The starting design is a 66-residue minibinder directed at the bacterial ribonuclease VapC.

Target sequence: MNVYLDTSAFLAILDADDENHAAAKKIWENLLNSGVPMICSSYVLVETYALVQRRLGMEALRVFHEDILPLLQVEWIDADLHQWGANAVLTANRRNLSLVDAVSFAVMRKLGIKKAFAFDRHFFEQGFENISER

Starting binder sequence: NLPNLSQMTEEERAAFFASEEGRRQYFDQLMRWAENRSLVRHGLIPPPPDGDDADVLELAAEDAAV

Modelled complex:
């Protein structure tokens, strides 16, 4: 029912040149029409601000802030969850598994969220239903 | 006229998105914005007259420098 949104989803929505834009557009439309809660972590939020600003510029950042963020439920990460995520990253010892990803998985498990809107295979590997995969 | 979502209460946003018309209007405007920016960036349509697209023209210049 609830859907967790990853940074890759926001970039694909906002950037028509993203290879996943067409898929993200369809998924975004479906989520808006279904009215299901859309959740992300505060770490995804920070990463999205940084990447949108860098890759797409200040106008796009303003659109994210004013037109997308108000539709999200943001899970603000406390010190305990941060520490858990950091330990998970160091234990996995994989260059391509980021702290943002590890914290995202922890948030999804804490809140019982099974579905992710993401274009990163790590969500599928963690046993979540990645709604961007066929 | 898409209202400013960041200034709405949660109840006001819920009311706006309760109708299919509100959801369609929001979705169409957001996607048109994103897709028109790409067309401007690639020189396929002119920039809009409001002059608020300096960032997309900078991205287009960076593309041309390749």
């Amino acid at each position: 029912m609830n859907v967790y949104l990853d940074t890759s989803a926001f970039l694909a929505i906002l950037d028509a040149d993203d290879e996943n834009h067409a898929a993200a557009k369809k998924i975004w439309e479906n989520l808006l029409n279904s009215g299901v809660p859309m959740i992300c972590s505060s770490y995804v939020l920070v990463e999205t601000y940084a990447l949108v600003q860098r890759r797409l510029g200040m106008e796009a950042l303003r659109v994210f802030h004013e037109d997308i963020l108000p539709l999200l439920q943001v899970e603000w990460i406390d010190a305990d969850l941060h520490q858990w995520g950091a330990n998970a990253v160091l234990t996995a010892n994989r260059r391509n598994l980021s702290l943002v990803d590890a914290v995202s998985f922890a948030v999804m498990r804490k809140l019982g969220i099974k579905k992710a809107f993401a274009f990163d295979r790590h969500f599928f590997e963690q046993g979540f239903e990645n709604i961007s995969e066929r | 006229n898409l209202p400013n979502l960041s200034q709405m209460t949660e109840e006001e946003r819920a009311a706006f998105f309760a109708s299919e018309e509100g959801r369609r209007q929001y979705f169409d405007q957001l996607m048109r914005w994103a897709e028109n920016r790409s067309l401007v960036r690639h020189g396929l349509i002119p920039p809009p007259p409001d002059g608020d697209d300096a960032d997309v023209l900078e991205l287009a210049a960076e593309d041309a420098a390749v």

The binder's second helix forms most of the interface. Tyr26, Phe27 and Leu30 cover a hydrophobic patch around target Trp28, while Trp33 and Arg37 reach target Glu59. The N-terminal loop and first helix lie near target Glu66 to Leu71, and the third helix meets target Leu56 to Glu59. All structures and binding changes described here are computational predictions, not experimental observations. Each candidate is built from and compared with the parent sequence, meaning the best design so far.

## Candidate 1: Phe27Trp

Binder Phe27 rests against target Lys25, Trp28, Glu29 and Leu32. Replacing it with tryptophan is predicted to weaken binding. The indole keeps these neighbors and adds a hydrogen bond to the Lys25 backbone, so the local contacts do not explain the loss. The larger ring may fit less comfortably.

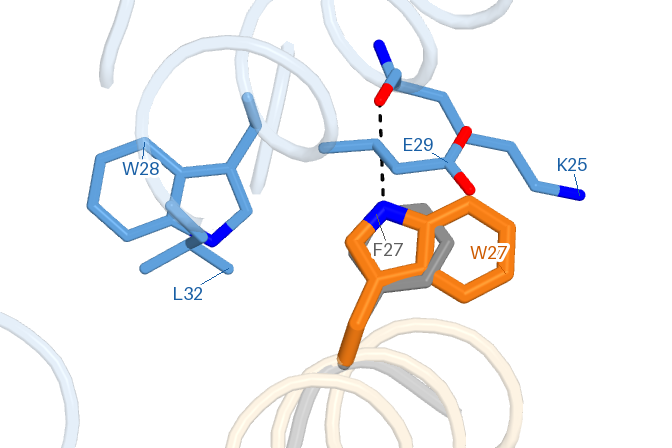
Phe27Trp, with the old side chain in gray, the new one in orange, and target Lys25, Trp28, Glu29 and Leu32 in blue. Each close-up shows one of several predicted models, with close polar atoms joined by dashes; the text counts only contacts that most of the models share.

## Candidate 2: Tyr26Phe and Phe27Trp

The same tryptophan is paired with a substitution at binder Tyr26, which touches target Trp28, Leu32, Asp67 and Leu71 and hydrogen-bonds to the Asp67 backbone. The calculation disfavors the pair. Trp27 now reaches target Ile13, but Phe26, lacking a hydroxyl, loses the hydrogen bond and also the Trp28 contact. Those losses may contribute, although Phe27Trp is unfavorable by itself.

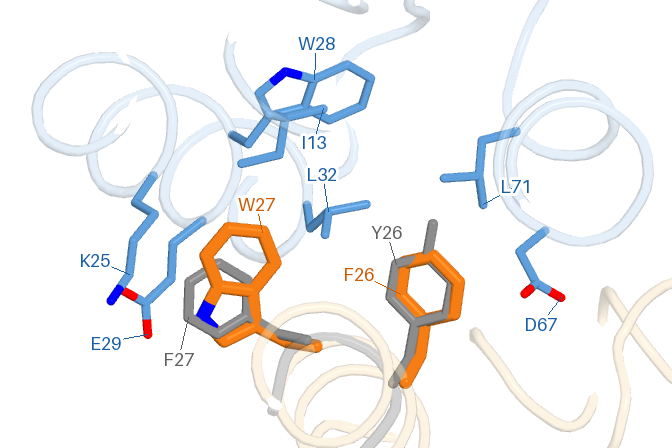
Tyr26Phe and Phe27Trp among target Ile13, Lys25, Trp28, Glu29, Leu32, Asp67 and Leu71.

## Candidate 3: Glu35Trp and His42Arg

In the second helix, Glu35 touches target Ala16, hydrogen-bonds to His21 and forms a salt bridge with Lys25. Binder His42 hydrogen-bonds to target Asp17. Predicted binding is essentially unchanged. Both replacements merely graze the target, while binder Arg41 gains a salt bridge to target Asp15. Either the lost bonds are worth little or the new one compensates.

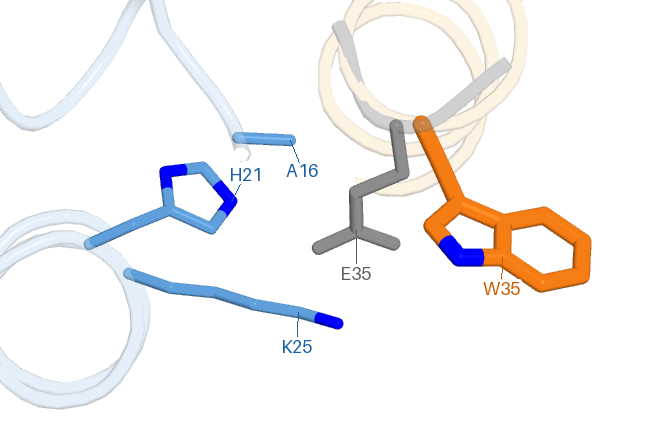
Glu35Trp with target Ala16, His21 and Lys25.

## Candidate 4: Asp52Ala

Asp52, in the loop before the binder's third helix, has only marginal contact with target Glu59. The calculation is indifferent to this substitution. Alanine is equally peripheral, suggesting that the carboxylate matters little in this setting.

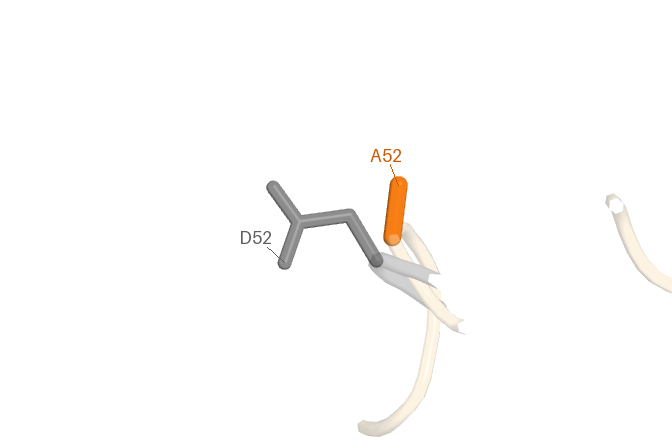
Asp52Ala, with no target residue near enough to be drawn.

## Candidate 5: Trp33Phe and Leu59Asp

Binder Trp33 lies against target Leu14, Glu59, Ala60 and Val63 and hydrogen-bonds to Glu59. Binder Leu59, in the third helix, touches target Leu56. The candidate scores level with the parent sequence. Phe33 gives up Leu14 and the hydrogen bond, and Asp59 has no lasting partner. Binder Arg37 gains a salt bridge to target Asp15 and packing against Leu56, which may offset the losses.

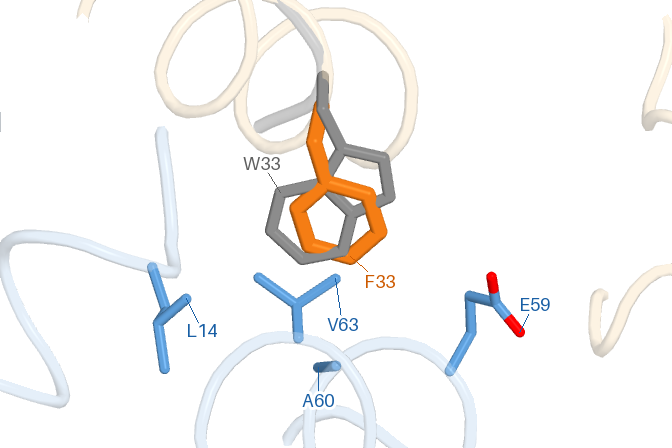
Trp33Phe with target Leu14, Glu59, Ala60 and Val63.

## Candidate 6: Glu35Ile and Arg37Glu

Binder Glu35 pairs with target Lys25, while binder Arg37 forms a salt bridge with target Glu59 and hydrogen-bonds to the Leu56 backbone. Together, the substitutions are predicted to weaken binding greatly. All these bonds disappear, as does the hydrogen bond from binder Trp33 to target Glu59. Repulsion between the new Glu37 and Glu59 is a plausible cause, but neither substitution is tested alone.

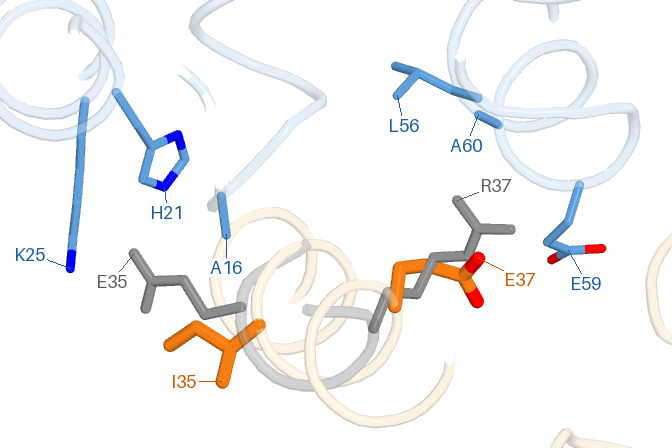
Glu35Ile and Arg37Glu with target Ala16, His21, Lys25, Leu56, Glu59 and Ala60.

## Candidate 7: Trp33Phe

The binder tryptophan that spans target Leu14, Glu59, Ala60 and Val63 is now replaced alone. There is no appreciable change in predicted binding. Phenylalanine retains the packing except at Leu14, and binder Arg37 again picks up target Asp15. A smaller aromatic ring without a hydrogen-bond donor appears adequate in this parent sequence.

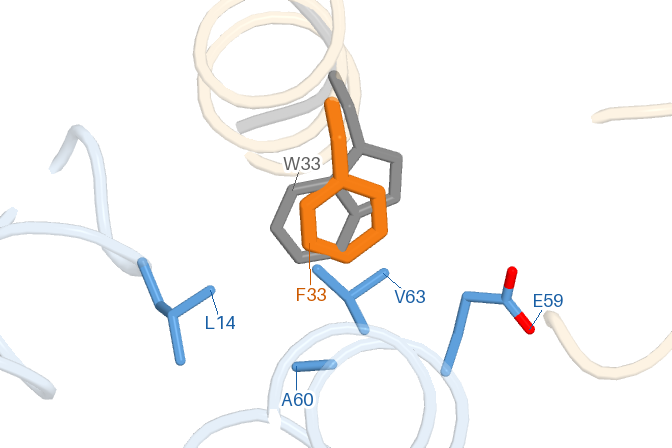
Trp33Phe beside target Leu14, Glu59, Ala60 and Val63.

## Candidate 8: Arg37Ala

This substitution shortens the binder side chain that bonds to target Glu59 and the Leu56 backbone. By the score, it is neutral. Ala37 makes no persistent contact, and binder Arg41 gains a salt bridge to target Asp15. Losing arginine is therefore unlikely to explain candidate 6 by itself, which leaves the added negative charge, Ile35 or the combination.

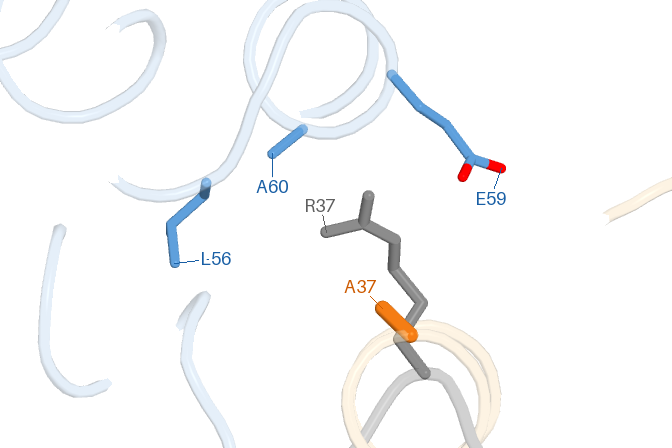
Arg37Ala with target Leu56, Glu59 and Ala60.

## Candidate 9: Phe17Asp and Leu30Ile

Phe17, in the binder's first helix, touches target Leu71, and binder Leu30 sits against target Trp28 and Ile68. The pair is strongly disfavored by the calculation. The binder cannot be placed reliably, so its new contacts are unknown. A charge at a hydrophobic contact could be costly, as could a beta-branched residue within a helix.

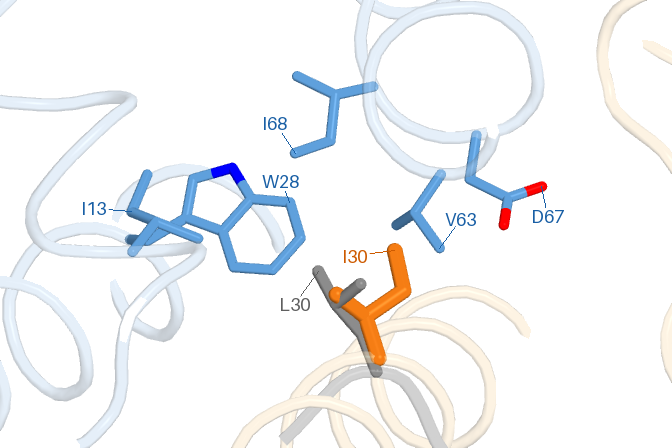
Leu30Ile with target Ile13, Trp28, Val63, Asp67 and Ile68.

## Candidate 10: Pro48Arg and Asp52Ala

Both positions lie in the loop after the binder's second helix, where Pro48 has no stable target contact and Asp52 only brushes target Glu59. The combination is predicted to strengthen binding. Arg48 forms a salt bridge with Glu59, although binder Arg41 loses its bridge to target Asp17. Because Asp52Ala alone is neutral, the arginine is the likely source of the gain, perhaps helped by removal of a nearby negative charge. Both substitutions enter the parent sequence.

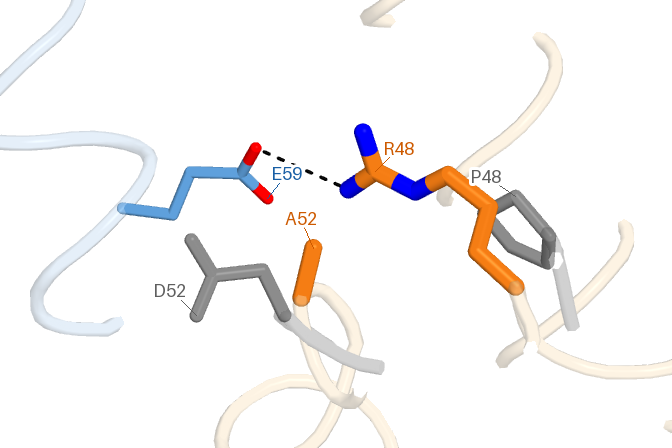
Pro48Arg and Asp52Ala with target Glu59.

## Candidate 11: Leu5Ala and Arg24Lys

In the new parent sequence, Leu5 of the N-terminal loop touches target Asp67, Pro70 and Leu71, and Arg24 of the second helix pairs with target Glu29. Predicted binding stays about the same. Ala5 shifts to target Leu69, and Lys24 loses the salt bridge. Binder Met8 and Phe16 now meet target Pro70 and Leu71, respectively, so rearrangement may cover for the missing leucine.

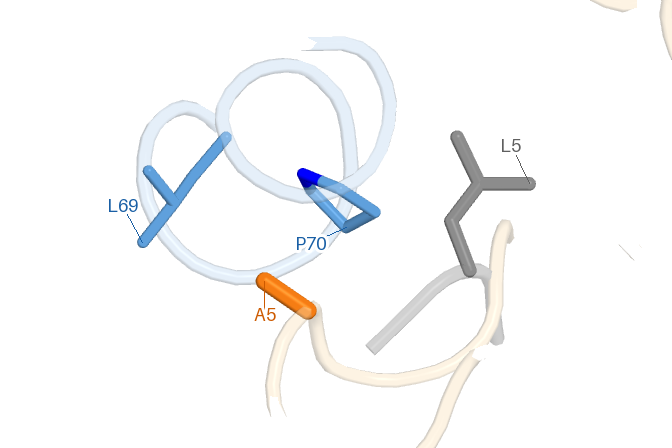
Leu5Ala near target Leu69 and Pro70, with the old binder superimposed on the new pose.

## Candidate 12: Leu30Ile

Binder Leu30, which touches target Trp28 in this parent sequence, is changed alone. The calculation shows no clear preference. Ile30 contacts target Asp67 instead. This tolerance points toward Phe17Asp as the main liability in candidate 9, although the parent sequence has since changed.

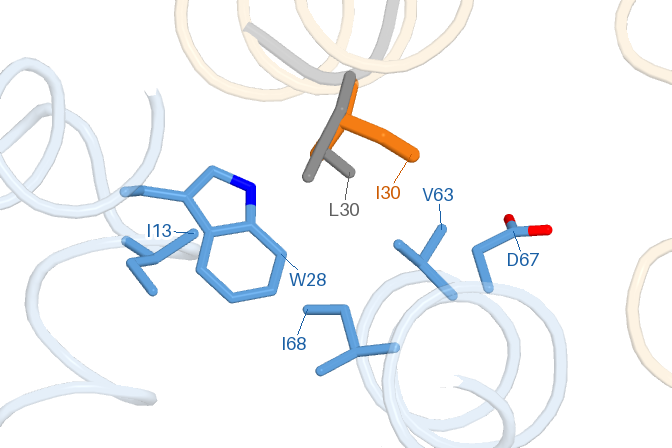
Leu30Ile among target Ile13, Trp28, Val63, Asp67 and Ile68.

## Candidate 13: Phe27Arg

Arginine replaces the binder ring that covers target Lys25, Trp28, Glu29 and Leu32. The score hardly moves. Arg27 retains only Glu29, while binder Asn4 and Leu5 gain backbone hydrogen bonds to target Asp67 and Glu66, respectively. These gains may compensate, and a flexible side chain may be easier to accommodate here than a rigid indole.

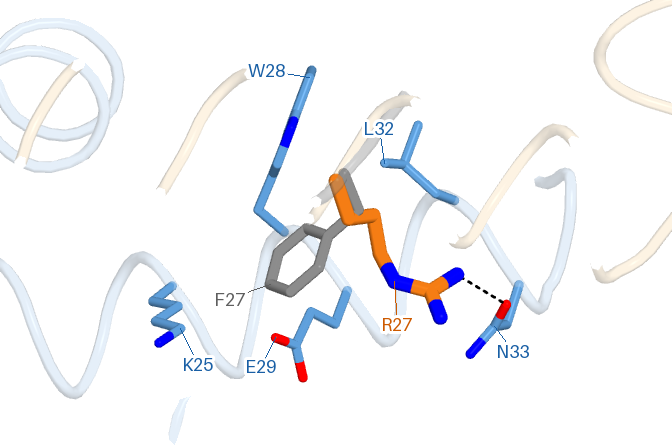
Phe27Arg with target Lys25, Trp28, Glu29, Leu32 and Asn33.

## Candidate 14: Phe16Leu

Phe16, in the binder's first helix, has no sustained contact with the target. The leucine variant is superior by the score. Leu16 has no such contact either, but binder Pro3 now touches target Asp67, and binder Asn4 meets target Glu66 and hydrogen-bonds through its backbone to Asp67. The effect is probably indirect, with altered packing inside the binder helping the N-terminal loop settle. Phe16Leu joins the parent sequence.

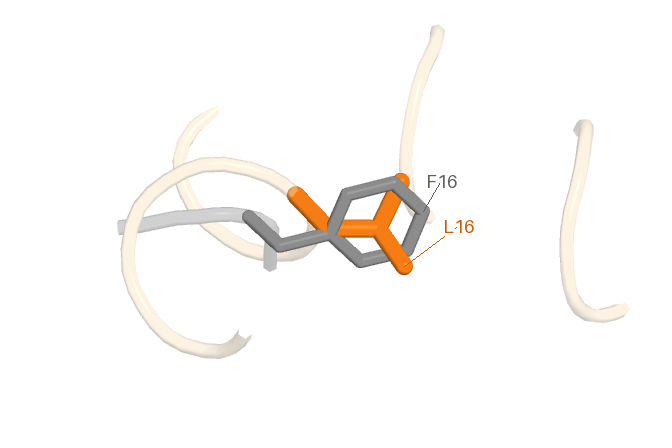
Phe16Leu, with no target residue close enough to appear.

## Candidate 15: Asn4Arg and Leu59Asp

Binder Asn4 lies against target Glu66 and Asp67, and binder Leu59 against target Arg55 and Leu56. The substitutions leave predicted binding much as it is. Arg4 forms salt bridges with target Glu59, Glu66 and Asp67, but Asp59 makes little contact, and binder Leu2 and Pro3 lose their packing. The effects may cancel, or the bridges may add little, as is common for surface charge pairs.

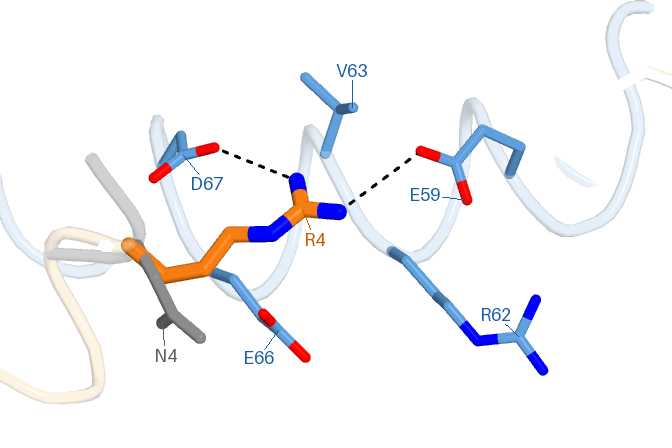
Asn4Arg with target Glu59, Arg62, Val63, Glu66 and Asp67.

## Candidate 16: Met31Arg and Arg48Lys

Met31, in the binder's second helix, rests on target Lys25, and binder Arg48 pairs with target Glu59. This candidate is far inferior by the score. Arg31 brings a positive charge close to Lys25, and the shorter Lys48 does not maintain the salt bridge. Both repulsion and lost attraction are plausible causes, and their shares cannot be separated.

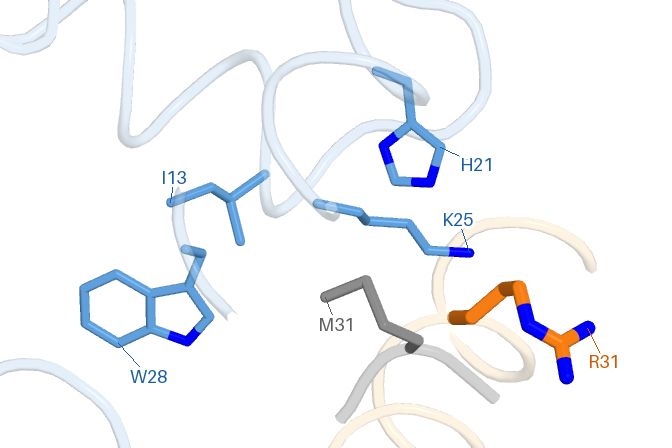
Met31Arg with target Ile13, His21, Lys25 and Trp28.

## Candidate 17: Leu30Ile

With Leu16 in place, binder Leu30 touches target Trp28 and Ile68. Isoleucine is again neutral in the calculation. It exchanges those partners for target Asp67, suggesting that either aliphatic shape can serve here.

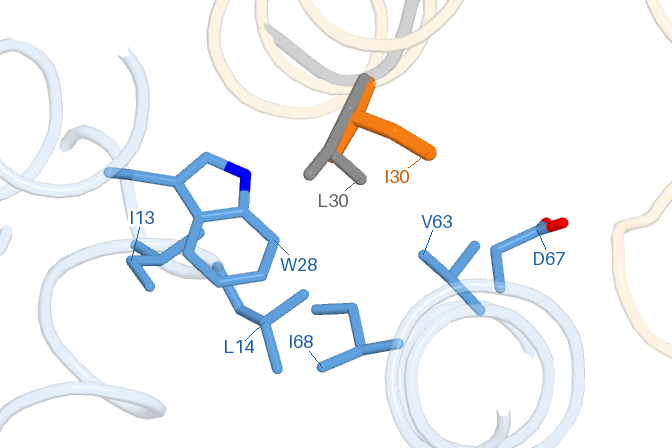
Leu30Ile with target Ile13, Leu14, Trp28, Val63, Asp67 and Ile68.

## Candidate 18: Ser6Thr and Trp33Phe

Ser6, in the binder's N-terminal loop, touches target Glu66 and shares a backbone hydrogen bond with it. Binder Trp33 spans target Leu14, Glu59, Ala60 and Val63. Weaker binding is predicted for the pair. Thr6 adds contact with target His65 but loses the hydrogen bond, and Phe33 loses Leu14 and its bond to Glu59. Since Trp33Phe alone is neutral in the starting design, disturbance of the loop by threonine is a reasonable but unproven explanation.

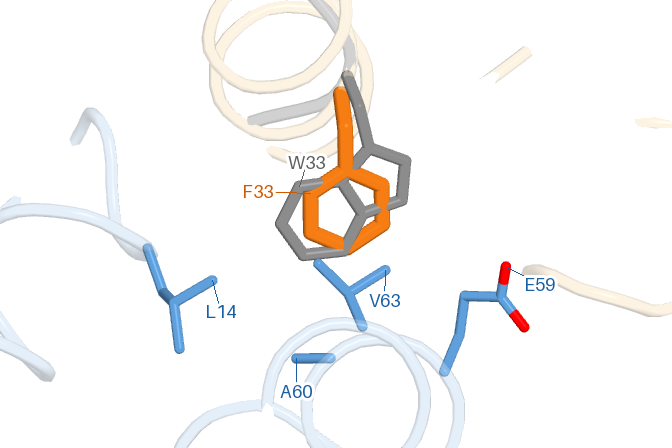
Trp33Phe against target Leu14, Glu59, Ala60 and Val63.

## The resulting design

Candidate 14 is the best design overall. It carries Phe16Leu, Pro48Arg and Asp52Ala and is far superior to the starting design by the score, with a confidently modelled interface.

Final binder sequence: NLPNLSQMTEEERAALFASEEGRRQYFDQLMRWAENRSLVRHGLIPPRPDGADADVLELAAEDAAV

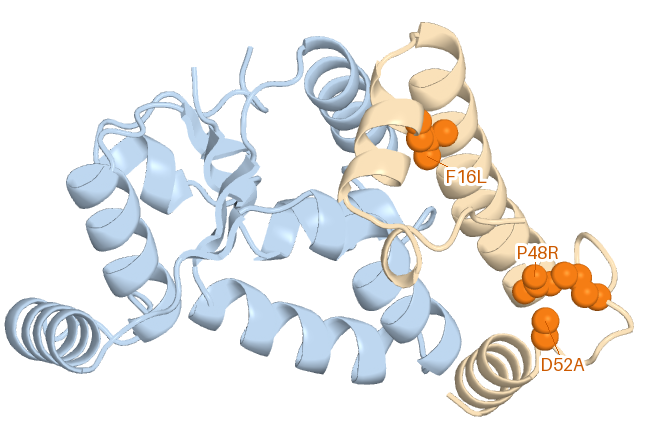
The final complex, with the target in pale blue, the binder in pale orange, and the Phe16Leu, Pro48Arg and Asp52Ala side chains as orange spheres.

The predictions favor a binder that covers target Trp28, Leu32, Ile68 and Leu71 with a hydrophobic face, supplied here by Phe17, Tyr26, Phe27 and Leu30. Binder position 30 accepts leucine or isoleucine, and position 27 tolerates arginine but not tryptophan. An aromatic ring at position 33 covers target Ala60 and Val63, with tryptophan the safer choice. Outside this core, the calculation favors arginine at binder position 48 to pair with target Glu59, alongside alanine at 52. It also favors leucine at position 16, apparently because the N-terminal loop then lies more closely along target Glu66 and Asp67.

The clearest warnings concern charge, although each comes from a double substitution. The predictions argue against an acid at binder position 37 near target Glu59, an acid in place of binder Phe17, and a positive charge at binder position 31 beside target Lys25, at least when lysine also replaces binder Arg48.